# Editing a nanobody against an acyl-CoA thioesterase

The target, an acyl-CoA thioesterase from Actinomycetes: MTTPVYHYRHLVTFDETNLVGNVYFAHYLHWQGHCRERFLLDHAPGVLKAVQSGELALVTVSCAMDYYAESFGLDVIDVGMTLRGKGANRVEMDFQFCRDDVTVAIGRQTVACMRRDGDRTVPVSVPEELARAVEMFAP

The starting nanobody: QVQLQESGGGLVQAGGSLRLSCKASGITVSRNTMTWYRQAPGKERELVALIDRDGSTHTVDSVKGRFTISRDNVQNTVYLEMNNLKPEDTAVYYCNALSWSLSLMYWGQGTQVTVSS

The site consisted mainly of target strands, with a loop at Asp100 and Asp101. The binder's CDR3 and adjoining framework ran along the target's N-terminal residues, making backbone hydrogen bonds to Met1, Thr3 and Val5. CDR2 met the target from Asp100 to Thr103, while framework Glu44 formed salt bridges with a basic patch around target Arg84. Numbering is sequential along each chain and follows no antibody scheme.

All structures and effects on binding were computed rather than measured, and are best read as informed guesses. Every edit was made in the binder, and each candidate was built from the running best and compared with it.

Candidate 1. Following the edit of Asp52 to Val in CDR2, the complex showed impaired predicted binding. Aspartate had hydrogen-bonded to both the backbone and side chain of target Thr103. Valine still lay against target Val102 and Thr103, but its hydrocarbon side chain could form neither bond, which probably explained the decline. The salt bridge from binder Glu44 to target Lys86 also disappeared.

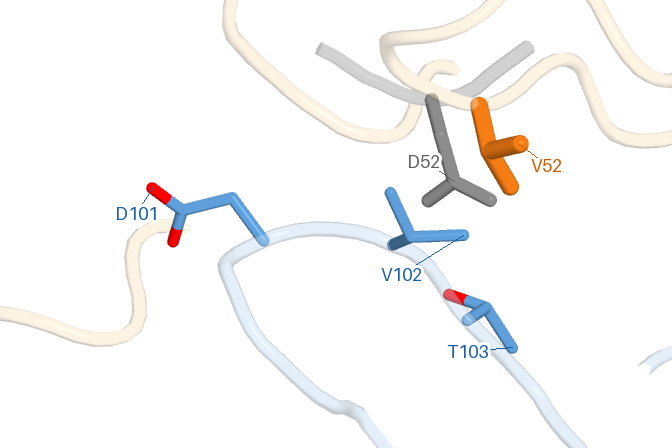
Asp52 to Val, with the old side chain in gray, the new one in orange, and target Asp101, Val102 and Thr103 in blue. Each close-up shows one of several predicted models, with close polar atoms joined by dashes; the description keeps to bonds found in a majority of the models.

Candidate 2. The model indicated that Arg53 to Lys in CDR2, with Leu104 to Pro in CDR3, greatly weakened the interface. Arginine had engaged target Asp100 and Asp101, and leucine had rested on target Pro4, but this candidate could not be placed reliably. Proline may have distorted the stretch of CDR3 that paired with the target backbone, although neither edit was tested alone.

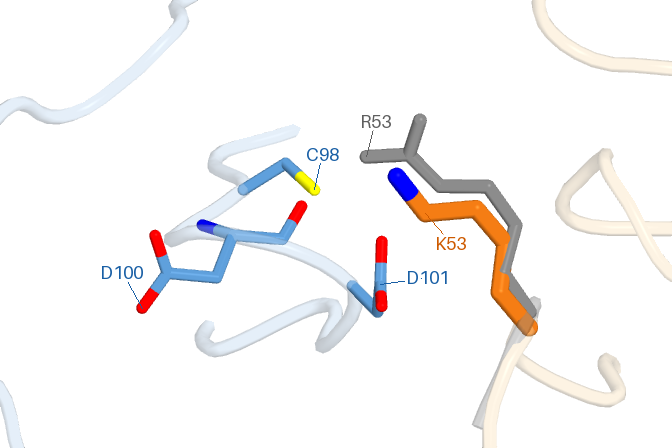
Arg53 to Lys, overlaid on the earlier design's pose beside target Cys98, Asp100 and Asp101.

Candidate 3. After Tyr106 to Asp in CDR3, the complex was predicted to be far less stable. Tyrosine had lain against target Thr2, and with aspartate no dependable arrangement emerged. A short, charged side chain was probably a poor substitute for the broad ring.

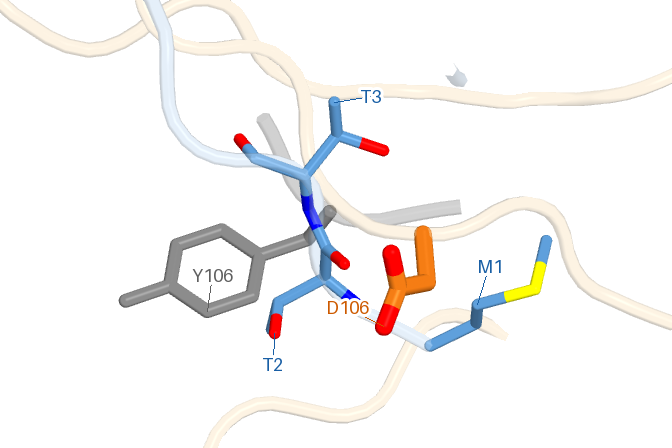
Tyr106 to Asp, overlaid on the earlier design's pose beside target Met1, Thr2 and Thr3.

Candidate 4. According to the model, Leu98 to Asp in CDR3 sharply decreased binding. Leucine had touched target Gln96, whereas the edited binder had no well-defined position on the target. The cost of removing a carboxylate from water at a site suited to a nonpolar group was a plausible cause.

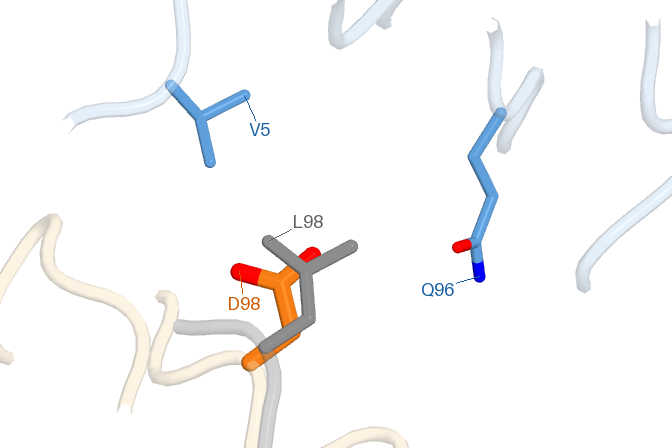
Leu98 to Asp, overlaid on the earlier design's pose beside target Val5 and Gln96.

Candidate 5. The variant combining Leu50 to Met in CDR2 with Ser103 to Thr in CDR3 was expected to bind more weakly than the running best. Methionine kept leucine's contact with target Thr103. The new threonine retained the backbone bond to target Val5 but only pressed against target His7, where serine had made a hydrogen bond. Binder Trp107 also lost its hydrogen bond to target Thr3. These polar losses may have mattered, but the two edits could not be judged separately.

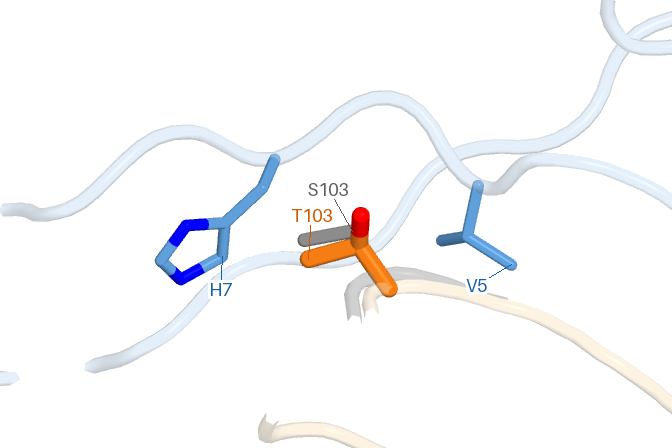
Ser103 to Thr, with target Val5 and His7.

Candidate 6. Tyr106 was changed to Arg; predicted binding was greatly diminished. Arginine only grazed target Met1 and Thr2, while binder Leu98 and Leu104 lost contact with target Gln96 and Pro4, respectively. Since both charges had now fared badly here, the position appeared to prefer a neutral ring that could rest on target Thr2.

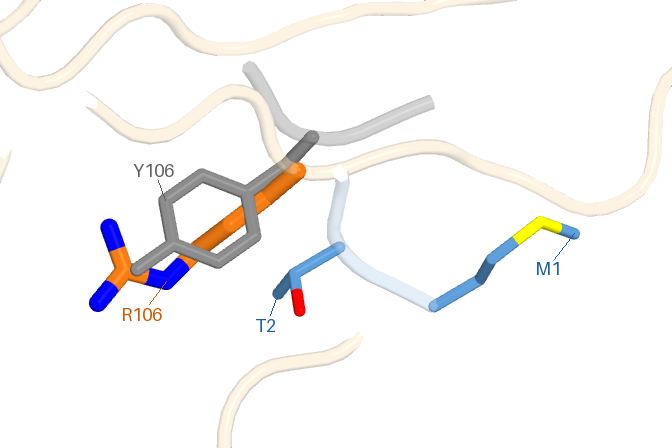
Tyr106 to Arg, with target Met1 and Thr2.

Candidate 7. Following Asn32 to Ala in CDR1 and Leu104 to Ile in CDR3, the complex showed improved predicted binding, and this candidate became the running best. Position 32 had no consistent target contact in either form. Isoleucine lay against target Thr2, whereas leucine had met Pro4, and binder Leu98 lost contact with target Gln96. A β-branched residue favors an extended backbone and may have suited this strand-like segment, but the gain could be assigned only to the pair of edits.

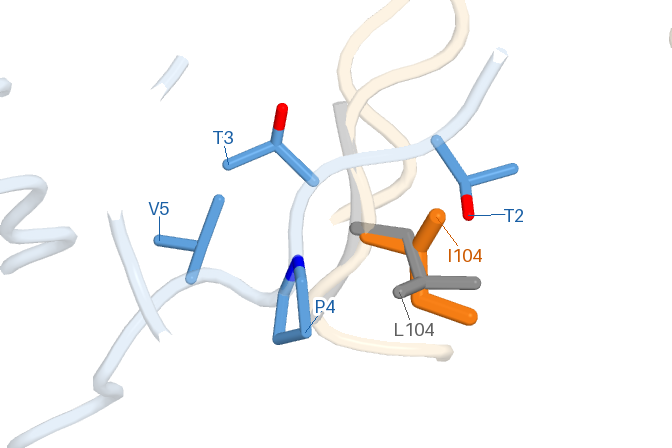
Leu104 to Ile, with target Thr2, Thr3, Pro4 and Val5.

Candidate 8. The model suggested that Arg53 to Met left the interface about as strong as before, and the running best kept arginine. Methionine still touched target Asp101 but gave up the salt bridge to it, along with hydrogen bonds to the backbone of target Asp100 and Asp101. These interactions apparently added little net benefit, perhaps because water competed for the same groups.

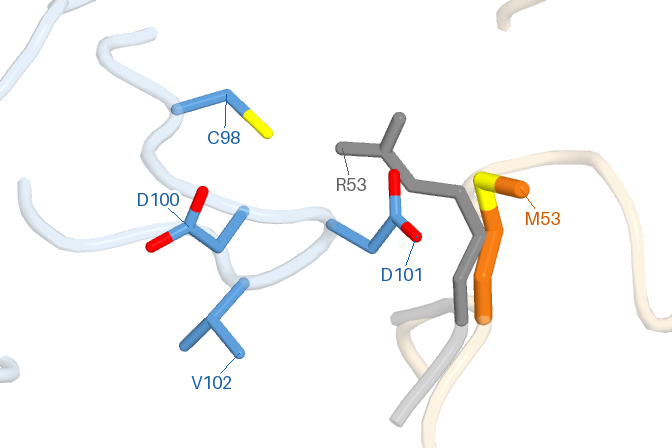
Arg53 to Met, with target Cys98, Asp100, Asp101 and Val102.

Candidate 9. With Trp100 changed to Phe in CDR3, the modelled complex was less stable. Tryptophan had covered a target patch formed by His7, Asp78, Val79, Gly80, Gln96 and Cys98. Phenylalanine no longer reached Gln96, and binder Ser103 lost its hydrogen bond to target His7. Although binder Leu98 regained contact with target Gln96, the larger indole seemed to fit this patch better.

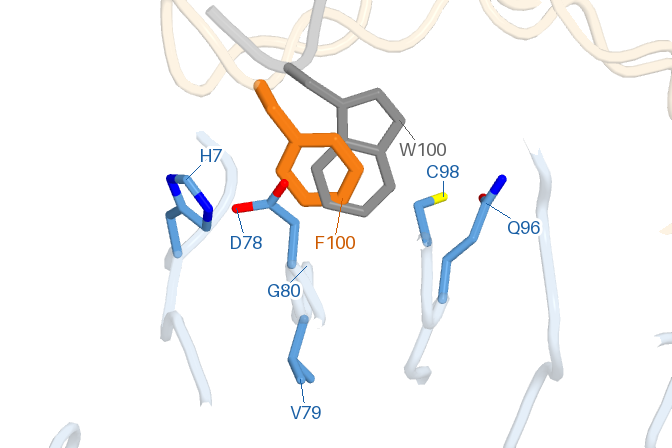
Trp100 to Phe, with target His7, Asp78, Val79, Gly80, Gln96 and Cys98.

Candidate 10. According to the prediction, Met105 to His in CDR3 decreased binding. Histidine preserved the backbone bond to target Thr3 and the contact with Val5, but lost target Thr82. Methionine's flexible, nonpolar chain probably spanned Val5 and Thr82 more readily than a rigid, polar ring could.

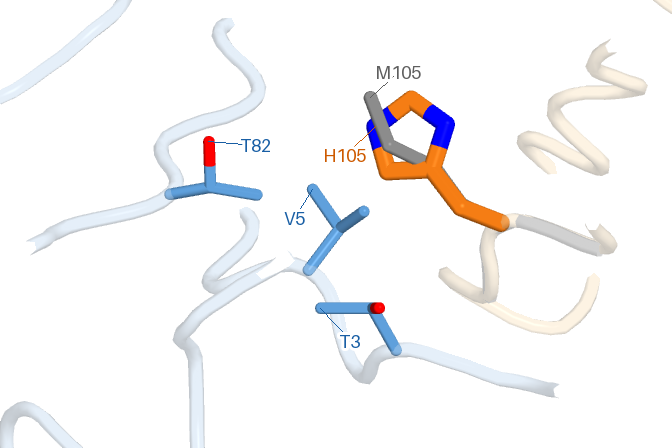
Met105 to His, with target Thr3, Val5 and Thr82.

Candidate 11. The Asp52 to Tyr variant was expected to bind far more weakly than the running best. Aspartate had sat against target Asp101 and Val102 while hydrogen-bonding to Thr103. Tyrosine yielded no trustworthy complex, so crowding could only be suspected. Taken with the valine result, this pointed to a preference for a small hydrogen-bond acceptor.

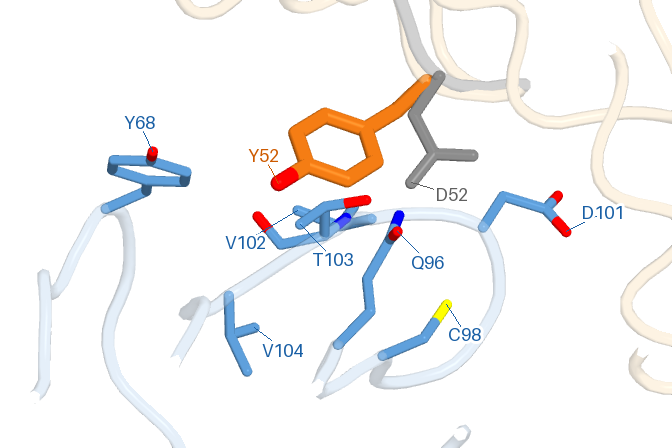
Asp52 to Tyr, overlaid on the earlier design's pose near target residues including Tyr68, Asp101, Val102 and Thr103.

Candidate 12. Arg53 was changed to Phe and His58 to Val, both in CDR2; predicted binding was diminished. Phenylalanine rested on target Asp101 without arginine's polar bonds, and valine kept histidine's contact with target Tyr68. Methionine at position 53 had shed the same bonds at little cost, so the rigid ring or the smaller residue at position 58 seemed a likelier cause.

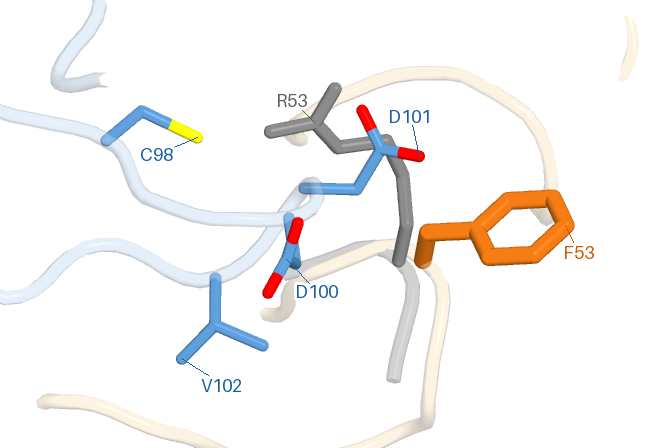
Arg53 to Phe, with target Cys98, Asp100, Asp101 and Val102.

Candidate 13. Following Leu102 to Arg in CDR3, the complex showed improved computed binding, and the edit joined the running best. Neither residue touched the target consistently, so the contacts did not explain the gain.

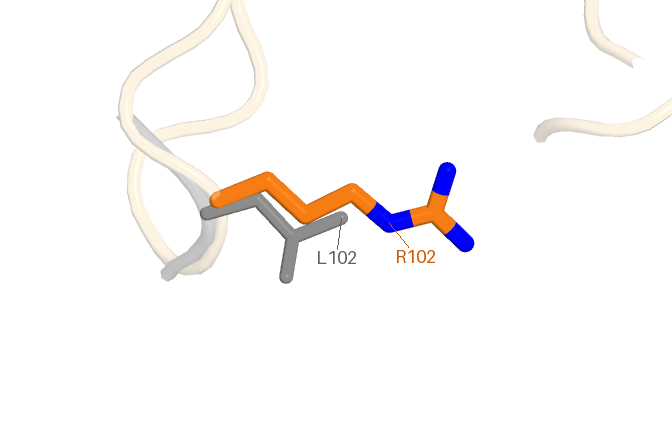
Leu102 to Arg, with no target residue near enough to be drawn.

Candidate 14. The model indicated that Asp54 to Glu in CDR2 strengthened the interface, and the edit was carried forward. Glutamate kept aspartate's contacts with target Asp101 and Val102 and added a backbone-to-backbone hydrogen bond with Asp101. As the charge was unchanged, the extra methylene may have let the loop settle more favorably. Binder Asp52 lost its bond to the side chain of target Thr103 but kept the one to its backbone, and binder Glu44 lost its salt bridge to target Arg108.

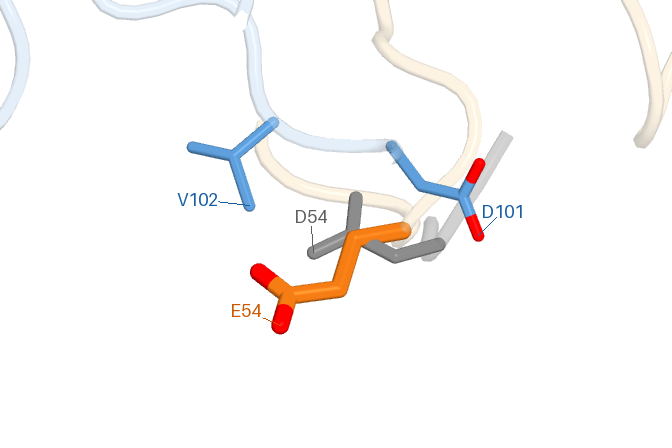
Asp54 to Glu, with target Asp101 and Val102.

Candidate 15. After Leu98 to Asn, the predicted complex was much less stable. Leucine, by now resting on target Val5, gave way to an amide that hydrogen-bonded to target Gln96. Binder Trp100 lost contact with target Val79, as did binder Asp52 with target Val102. As with aspartate earlier, a polar group seemed unable to replace nonpolar packing here, even with a new hydrogen bond.

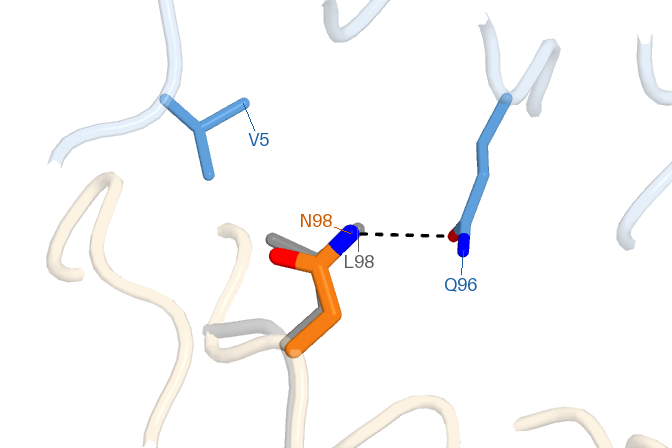
Leu98 to Asn, with target Val5 and Gln96.

Candidate 16. According to the model, Leu50 to Gln with Ser103 to Ala greatly decreased binding. Glutamine exchanged leucine's packing against target Thr103 for hydrogen bonds to target Gln96 and Thr103. Alanine kept the backbone bond to target Val5 but had no hydroxyl for His7. Either burying the amide or removing the hydroxyl could have been costly.

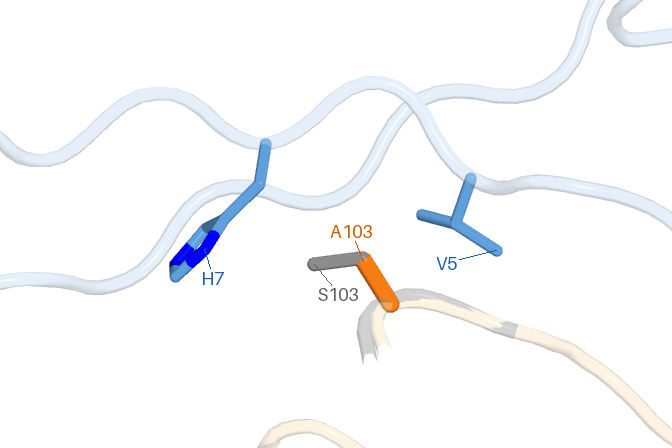
Ser103 to Ala, with target Val5 and His7.

Candidate 17. The variant carrying Arg53 to Phe and Ile104 to Leu was expected to bind far more weakly than the running best. Phenylalanine retained the packing and backbone bond with target Asp101 but lost the salt bridge and the bond to target Asp100. Neighboring binder Glu54 lost its own backbone bond to Asp101. Leucine left target Thr2 and merely brushed Thr3, Pro4 and Val5. The result was consistent with a preference for isoleucine at position 104, without isolating it.

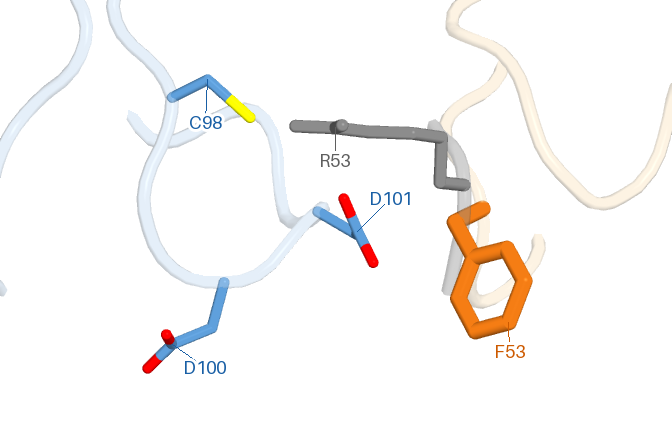
Arg53 to Phe, with target Cys98, Asp100 and Asp101.

The best design overall was candidate 14, carrying Asn32 to Ala, Asp54 to Glu, Leu102 to Arg and Leu104 to Ile. Its predicted binding was far better than that of the starting nanobody, and its interface was modelled with confidence.

The final sequence: QVQLQESGGGLVQAGGSLRLSCKASGITVSRATMTWYRQAPGKERELVALIDREGSTHTVDSVKGRFTISRDNVQNTVYLEMNNLKPEDTAVYYCNALSWSRSIMYWGQGTQVTVSS

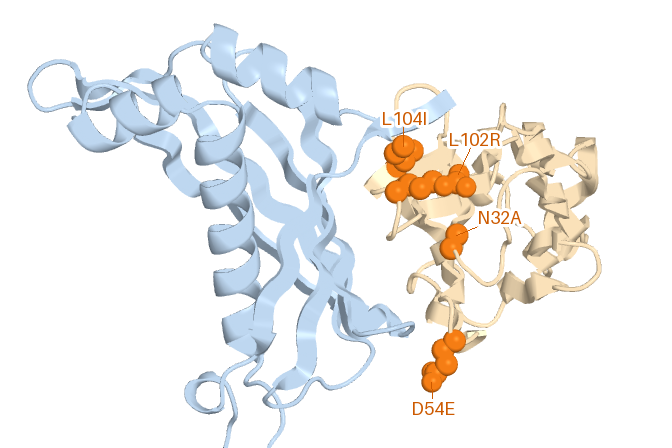
The whole final complex, with the target in pale blue, the binder in pale orange and the side chains that differ from the start as orange spheres.

For this target, the predictions favored a binder whose residues 103, 105 and 107 paired with the target's N-terminal backbone. Around that pairing they favored a nonpolar leucine at binder position 98, a broad tryptophan ring at 100, a flexible methionine at 105 and a neutral tyrosine at 106. Nonpolar Leu50, the small hydroxyl of Ser103 and β-branched Ile104 also appeared suitable in the binder, though only on the evidence of paired edits.

In CDR2, the predictions favored a compact Asp52 bonded to the backbone of target Thr103, and the longer Glu54 beside target Asp101. Binder position 53 accepted arginine or methionine, and Arg102 in CDR3 helped without a consistent contact. The changes to avoid were polar replacements for binder Leu98, charge at 106, valine or tyrosine at 52, a smaller ring at 100 and histidine at 105.